Editing a minibinder against an Orbaceae tail fiber assembly protein

The target was a tail fiber assembly protein from Orbaceae, or possibly one domain of it: MKYYKDNSNQVYAYCADGSQDEFIPADQVAITEKEALKLVKPQLADIHYQNQSIKNSLFDEASKKISLLQDIIELDMQKSNEEEQLKRWKKYRILLNDIDVTQTKINWPKKPE

The starting design was a minibinder of 82 residues: GPPFAAYLDSDDPKELKELFYKYGNGRLAALAKKDPPESFSFQARAEDEFEYLDQDASPEKIKKARRVLKSIAKTIEEKLAQ

A model of the two together, with the target as the first chain:
């Protein structure tokens, strides 16, 4: 692969054989693989950190919802479908636990109502 | 199943973006296990095309974006097959 960057230091990769050269915007500048790695590594680290922060926040919220619903059910204080809500929140938390935060595009599970 | 590029046959910019990620997310994730900088850099090209289409979605721009996205899709699959 050969590497280019734009004015924002976003890095782009193209086939080295020239087959994709027509797709390279004129405002992108060729850089070495070494410079590309130097730019990309901290950008990926920031994305991973942000994903971990989102996952932690959603997991903590789910855990609090589960704890409250369990208390309601244990004390027979149900007002609606709290047992069904508990199952939905438990499934949601399990799905969160399976999220790989090192991916740049994450499909976050839909939060229960 | 069909190759990734074969799914990218849409004239609607929103649908084209949805198709790219629906069929591309797993492939980009797999490539990221092998070569994180390459996967990230291919995704950056796709995001650029979608940003341009948000600003100017003429039929000619959509056709060009589709060609670029298909080229990216073919390259990703070639890298995964190595």
């Amino acid at each position: 692969m050969k590497y280019y960057k734009d004015n924002s230091n976003q890095v782009y990769a193209y086939c080295a054989d020239g087959s994709q050269d027509e797709f390279i915007p004129a405002d992108q500048v060729a850089i070495t693989e070494k410079e590309a790695l130097k730019l990309v590594k901290p950008q990926l680290a920031d994305i991973h950190y942000q994903n971990q922060s989102i996952k932690n926040s959603l997991f903590d919220e789910a855990s609090k919802k589960i704890s409250l619903l369990q208390d309601i059910i244990e004390l027979d204080m149900q007002k609606s479908n709290e047992e069904e809500q508990l199952k939905r929140w438990k499934k949601y938390r399990i799905l969160l636990n399976d999220i790989d935060v090192t991916q740049t595009k994450i499909n976050w599970p839909k939060k229960p109502e | 199943g069909p190759p990734f590029a074969a799914y990218l046959d849409s004239d609607d910019p929103k649908e084209l973006k949805e198709l790219f990620y629906k069929y591309g997310n797993g492939r980009l994730a797999a490539l990221a296990k092998k070569d994180p900088p390459e996967s990230f850099s291919f995704q950056a090209r796709a995001e650029d095309e979608f940003e341009y289409l948000d600003q100017d979605a003429s039929p000619e721009k959509i056709k060009k974006a589709r060609r670029v996205l298909k080229s990216i899709a073919k390259t990703i699959e070639e890298k995964l097959a190595q």

The site centered on a target strand running from Q10 to Y14, against which the binder laid its second helix. The start of that helix met the target's hydrophobic L37, V40, L44 and I47. The binder's third helix covered target Q20, E22 and F23, and its first reached K105 in a target loop. All structures and binding effects described here were computed, not measured. Each variant was compared with the parent, meaning the best design up to that point.

The first variant carried K64F in helix 3 and was predicted to bind far more weakly than the start. The lysine had made no lasting contact with the target, and the variant could not be placed reliably, so the contacts did not explain the loss.

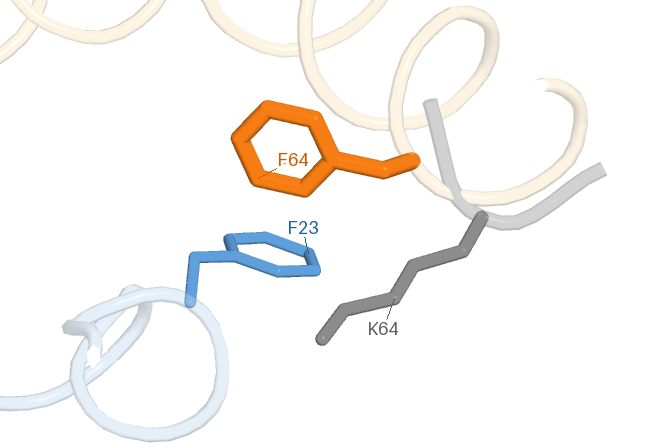
K64F overlaid on the parent's pose near target F23, with the old side chain in gray, the new one in orange and the target in blue. Throughout, dashed lines are the polar contacts of just the one model drawn; the description keeps to bonds found in a majority of the models.

R45S, in helix 2, also came out far behind in the prediction. The arginine had rested against target Y12 and Y14 while hydrogen bonding to Q20 and the backbone of A13. With serine, no dependable binding arrangement emerged. Arginine combines a long packing surface with a tip rich in hydrogen bond donors, and serine was probably too short to stand in for it.

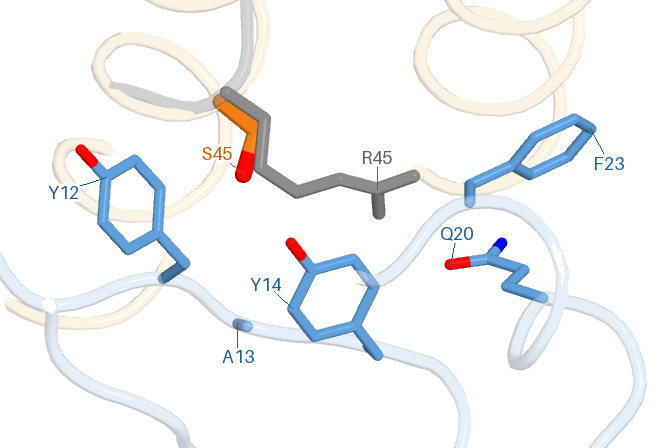
R45S overlaid on the parent's pose, with target Y12, A13, Y14 and Q20.

Q43K left predicted binding about where it was, and the start remained the parent. The helix 2 glutamine had hydrogen bonded to target T104. Lysine did so too and also reached that residue's backbone, but binder Y21 lost touch with target K105. The gain and the loss may have offset each other.

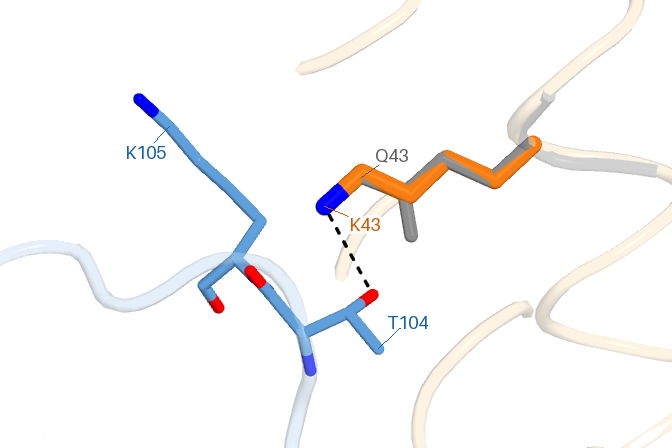
Q43K beside target T104 and K105.

With E38L, the binder was predicted to bind more tightly, and this variant became the parent. The glutamate, near the start of helix 2, had lain against target M1, whereas leucine touched both M1 and Y3. A methionine and an aromatic ring offer a largely nonpolar surface, which likely suited a hydrocarbon side chain better than a charged one.

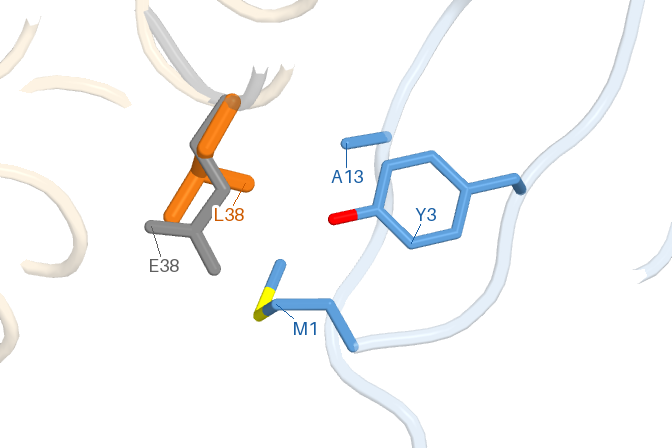
E38L with target M1, Y3 and A13.

R45V was predicted to be very harmful to the new parent. No reliable complex was obtained once the arginine was gone. Valine is hydrophobic but short, and its side chain cannot hydrogen bond, so it presumably had no way to replace the links to target A13 and Q20.

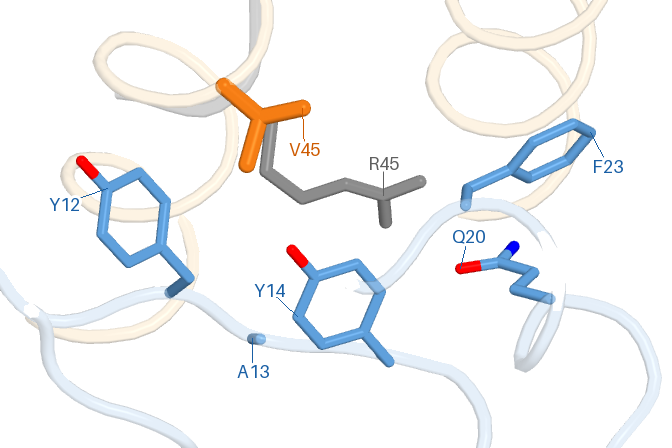
R45V superimposed on the parent's pose near target Y12, A13, Y14 and Q20.

R67L, in helix 3, came out level in the prediction and was not kept. The arginine had formed a salt bridge with target E22 and leaned on F23, while leucine only grazed F23. Elsewhere, binder D48 moved close to the similarly charged target D6. The salt bridge apparently contributed little on balance, as is common when water competes for both charges.

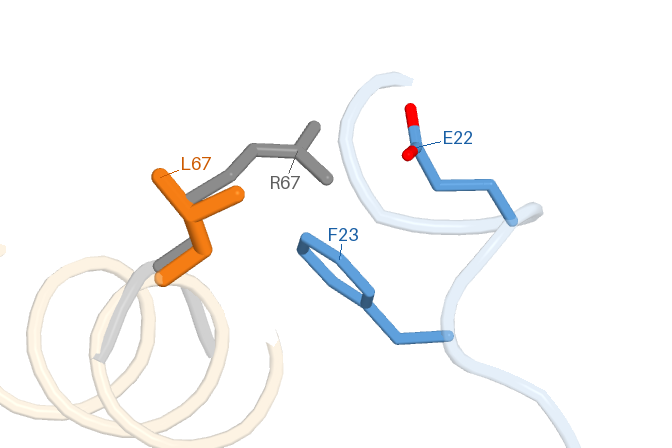
R67L next to target E22 and F23.

The helix 1 edits Y21F and A32Q were together predicted to be harmless but no help, so the parent stayed. Phenylalanine lay against target K105 as tyrosine had, suggesting that this contact did not need the hydroxyl. Alanine had only brushed target Q103, whereas glutamine packed against it and hydrogen bonded to the backbone of T102. Binder D48 again approached target D6. A richer set of contacts did not amount to a better design.

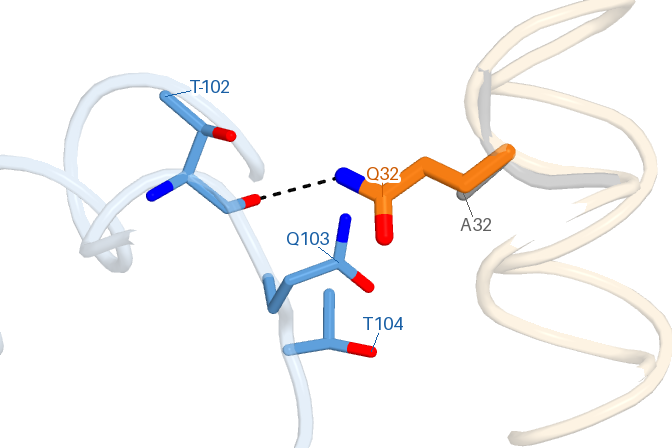
A32Q with target T102, Q103 and T104.

F42W was predicted to bind much more weakly. The phenylalanine on helix 2 had nestled against target M1 and A13, and the tryptophan variant had no trustworthy placement. The larger ring system may not have fitted there, although both residues are aromatic.

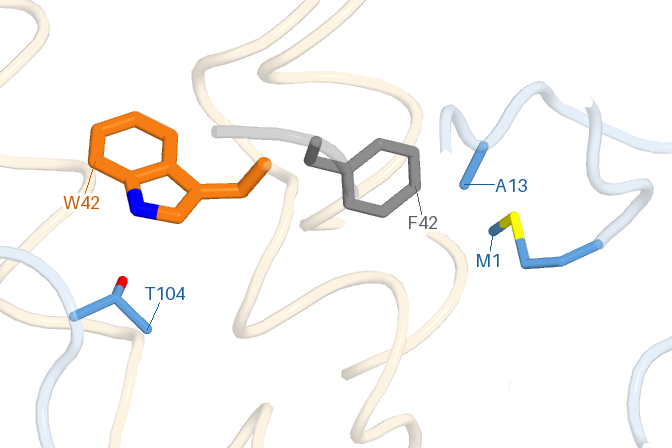
F42W among target M1, A13 and T104.

The next variant combined N25D and A44N, and it came out ahead in the prediction. On helix 1, asparagine had scarcely reached target K105, while aspartate settled against it and offered an opposite charge. On helix 2, alanine had touched target Q10 and Y12. Its replacement kept the Y12 contact and hydrogen bonded to the backbone of V11, a natural role for an amide beside a strand. Either edit could have supplied the benefit, which came despite binder D48 drawing near target D6. Both joined E38L in the parent.

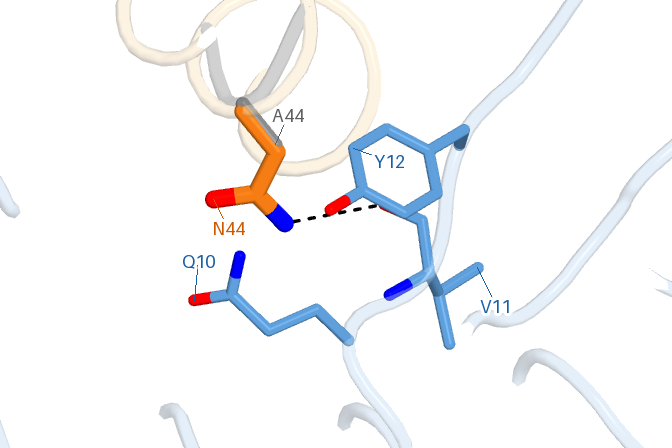
A44N alongside target Q10, V11 and Y12.

S41A with R45G, both in helix 2, was predicted to be harmful. Alanine retained the serine's contacts with target Y12 and A13 and added V11. Glycine gave up the arginine's hydrogen bonds and kept only a faint touch on target Y12. Elsewhere, binder K33 paired with target D100 and binder F40 reached target Q43, while binder R67 lost its salt bridge. The missing arginine was the likeliest cause of the setback, though the edits were not tested separately.

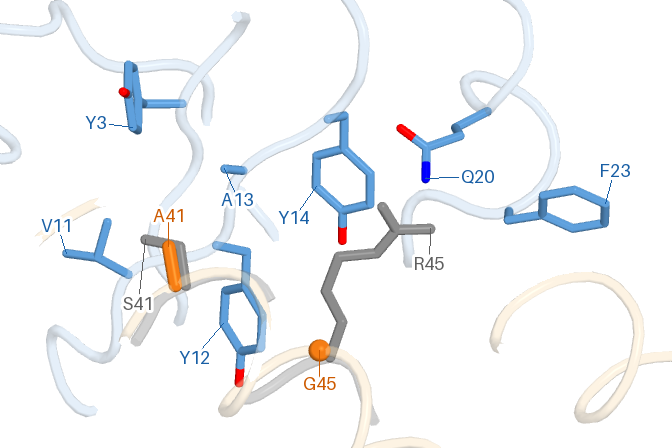
S41A and R45G with target V11, Y12, A13, Y14 and Q20.

A variant carrying D25F and F40S fell far behind in the prediction. The new phenylalanine at binder position 25 touched target K105 and N107, but removed the charge that had complemented the lysine. Binder F40 had sat among target V40, L44, I47 and T104, whereas serine merely skimmed V11, V40 and L44. Vacating that mostly hydrophobic patch was plausibly costly, and the lost charge may have added to the damage.

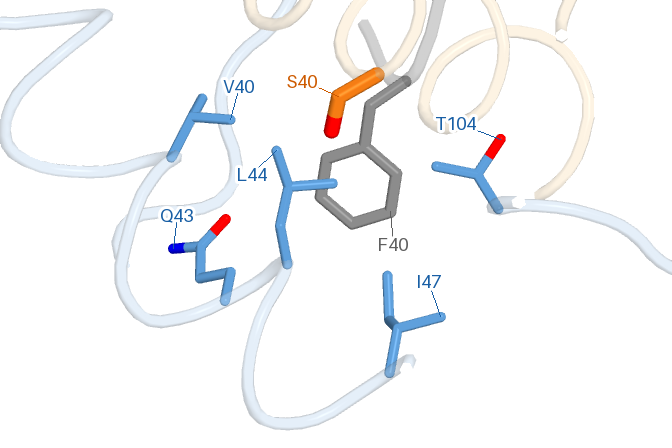
F40S facing target V40, Q43, L44, I47 and T104.

D48L, in helix 2, was predicted to bind far more weakly. The aspartate had been near the negative target D6, which might look like a flaw, but it had also packed against Y12 and hydrogen bonded to it. The leucine variant gave no dependable complex. The polar interaction may have been worth more than relief from the repulsion.

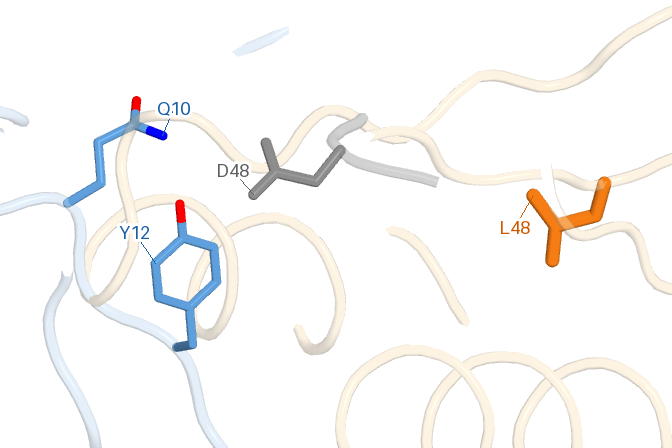
D48L overlaid on the parent's pose beside target Q10 and Y12.

Together, P36W and K79W were predicted to be very harmful. Proline at the start of helix 2 had hardly met target L44, while tryptophan spread over L37, V40, K41 and L44. The other tryptophan, on helix 3, touched target M1 as lysine had. Binder F40 and S41 gained contacts, and binder P37 lost its contact with target V40. These mostly added contacts did not account for so large a decline.

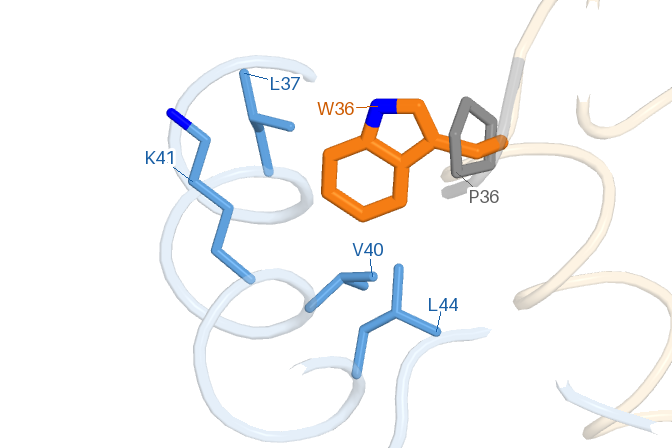
P36W with target L37, V40, K41 and L44.

The prediction also put R45F with D48M far behind, and the variant could not be positioned with any certainty. Both original residues had touched target Y12 and made hydrogen bonds across the interface. Their replacements offered nonpolar bulk, which probably could not substitute for that polar network, in keeping with the earlier edits at both positions.

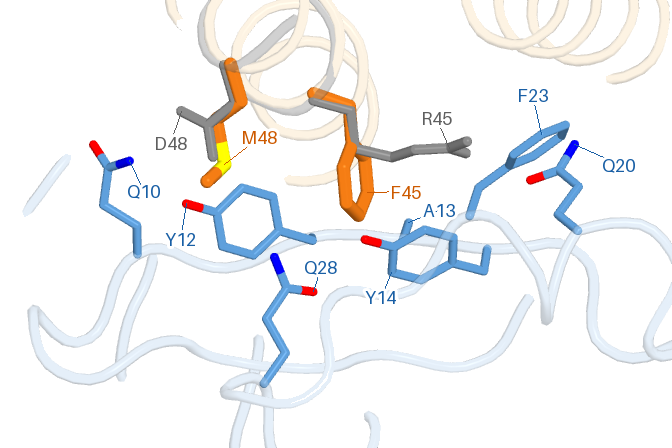
R45F and D48M superimposed on the parent's pose, with target Q10, Y12, A13, Y14 and Q20.

F40Y with R67Q was predicted to bind about as tightly as the parent and was not carried forward. Tyrosine preserved the phenylalanine's contacts and added target Q43, while glutamine lost the salt bridge to target E22 and most of the contact with F23. Binder D25 gained a hydrogen bond to target N107, and binder S41 reached target V11. The result was consistent with either ring serving at position 40 and with a tolerant position 67.

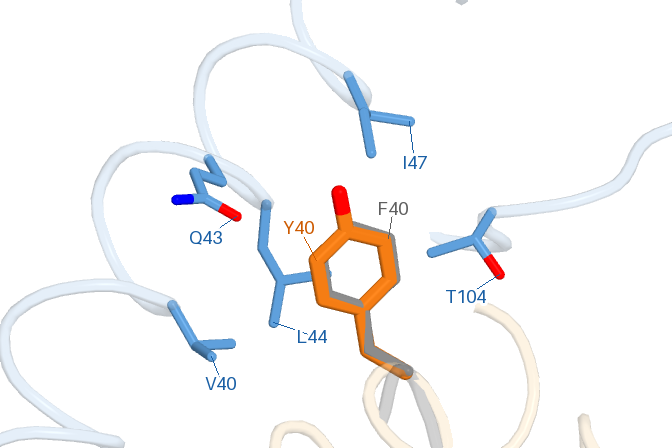
F40Y among target V40, Q43, L44, I47 and T104.

P37L and K64F were jointly predicted to be helpful, and both entered the parent. The proline on helix 2 had touched target L37 and V40, and leucine extended that hydrophobic contact to Y3 and A36. Phenylalanine at binder position 64 met target F23, where lysine had found no steady partner, while binder T75 lost contact with target C15. K64F alone had been predicted to be very harmful in the starting design. Its effect may therefore have depended on the other edits present, or P37L may have outweighed it.

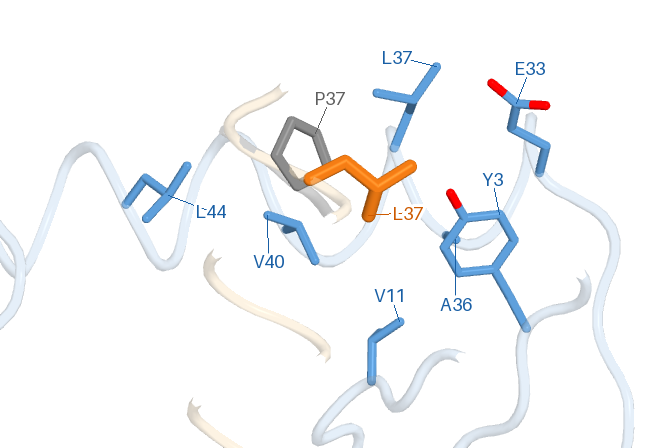
P37L with the target's Y3, A36, L37 and V40.

With F40K and S41I, the binder was predicted to bind much more weakly. Lysine still lay along target L44, I47 and T104, but lost V40 and brought a charge to a nonpolar patch. Isoleucine added target Y3, V11 and V40 to the serine's contacts. Binder L37 shifted from target Y3 and A36 toward K41, and binder L38 left target M1, although binder R45 gained hydrogen bonds. The misplaced charge, crowding by isoleucine, or both could have been responsible.

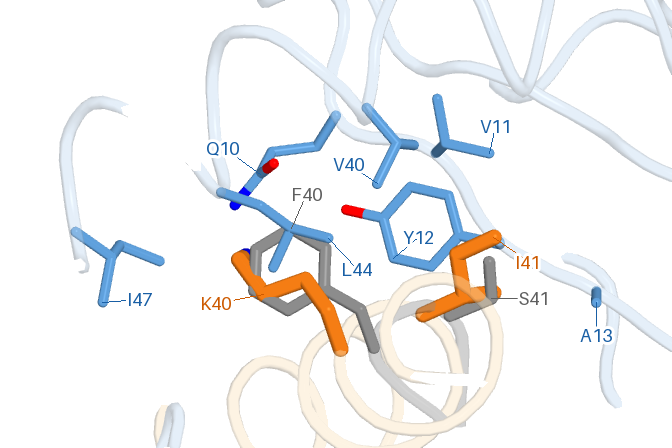
F40K and S41I with target V11, Y12, A13, V40, L44 and I47.

The best design overall carried N25D, P37L, E38L, A44N and K64F, and was predicted to bind far more tightly than the start, with a confidently modelled interface: GPPFAAYLDSDDPKELKELFYKYGDGRLAALAKKDPLLSFSFQNRAEDEFEYLDQDASPEKIKFARRVLKSIAKTIEEKLAQ

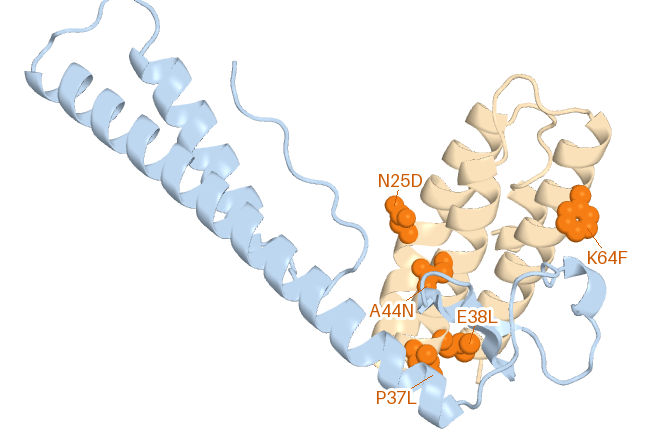
The whole final complex, with the target in pale blue, the binder in pale orange and the side chains that differ from the start as orange spheres.

For this target, the predictions favored a second helix that combined a polar center with hydrophobic packing near its start. The polar center consisted of binder R45, linking the target strand to Q20, and binder D48, beside target Y12. The packing came from an aromatic ring at binder position 40, phenylalanine at 42 and leucine at 38. Leucine at 37, asparagine at 44, aspartate at 25 facing target K105, and phenylalanine at 64 facing target F23 were also favored, though only as members of paired edits. Binder positions 21, 32, 43 and 67 tolerated the substitutions tried.

The predictions argued against replacing binder R45 or making D48 nonpolar, and against enlarging F42 to tryptophan. On the less direct evidence of paired edits, they also disfavored a small or charged residue at position 40, isoleucine at 41, and tryptophans at 36 and 79.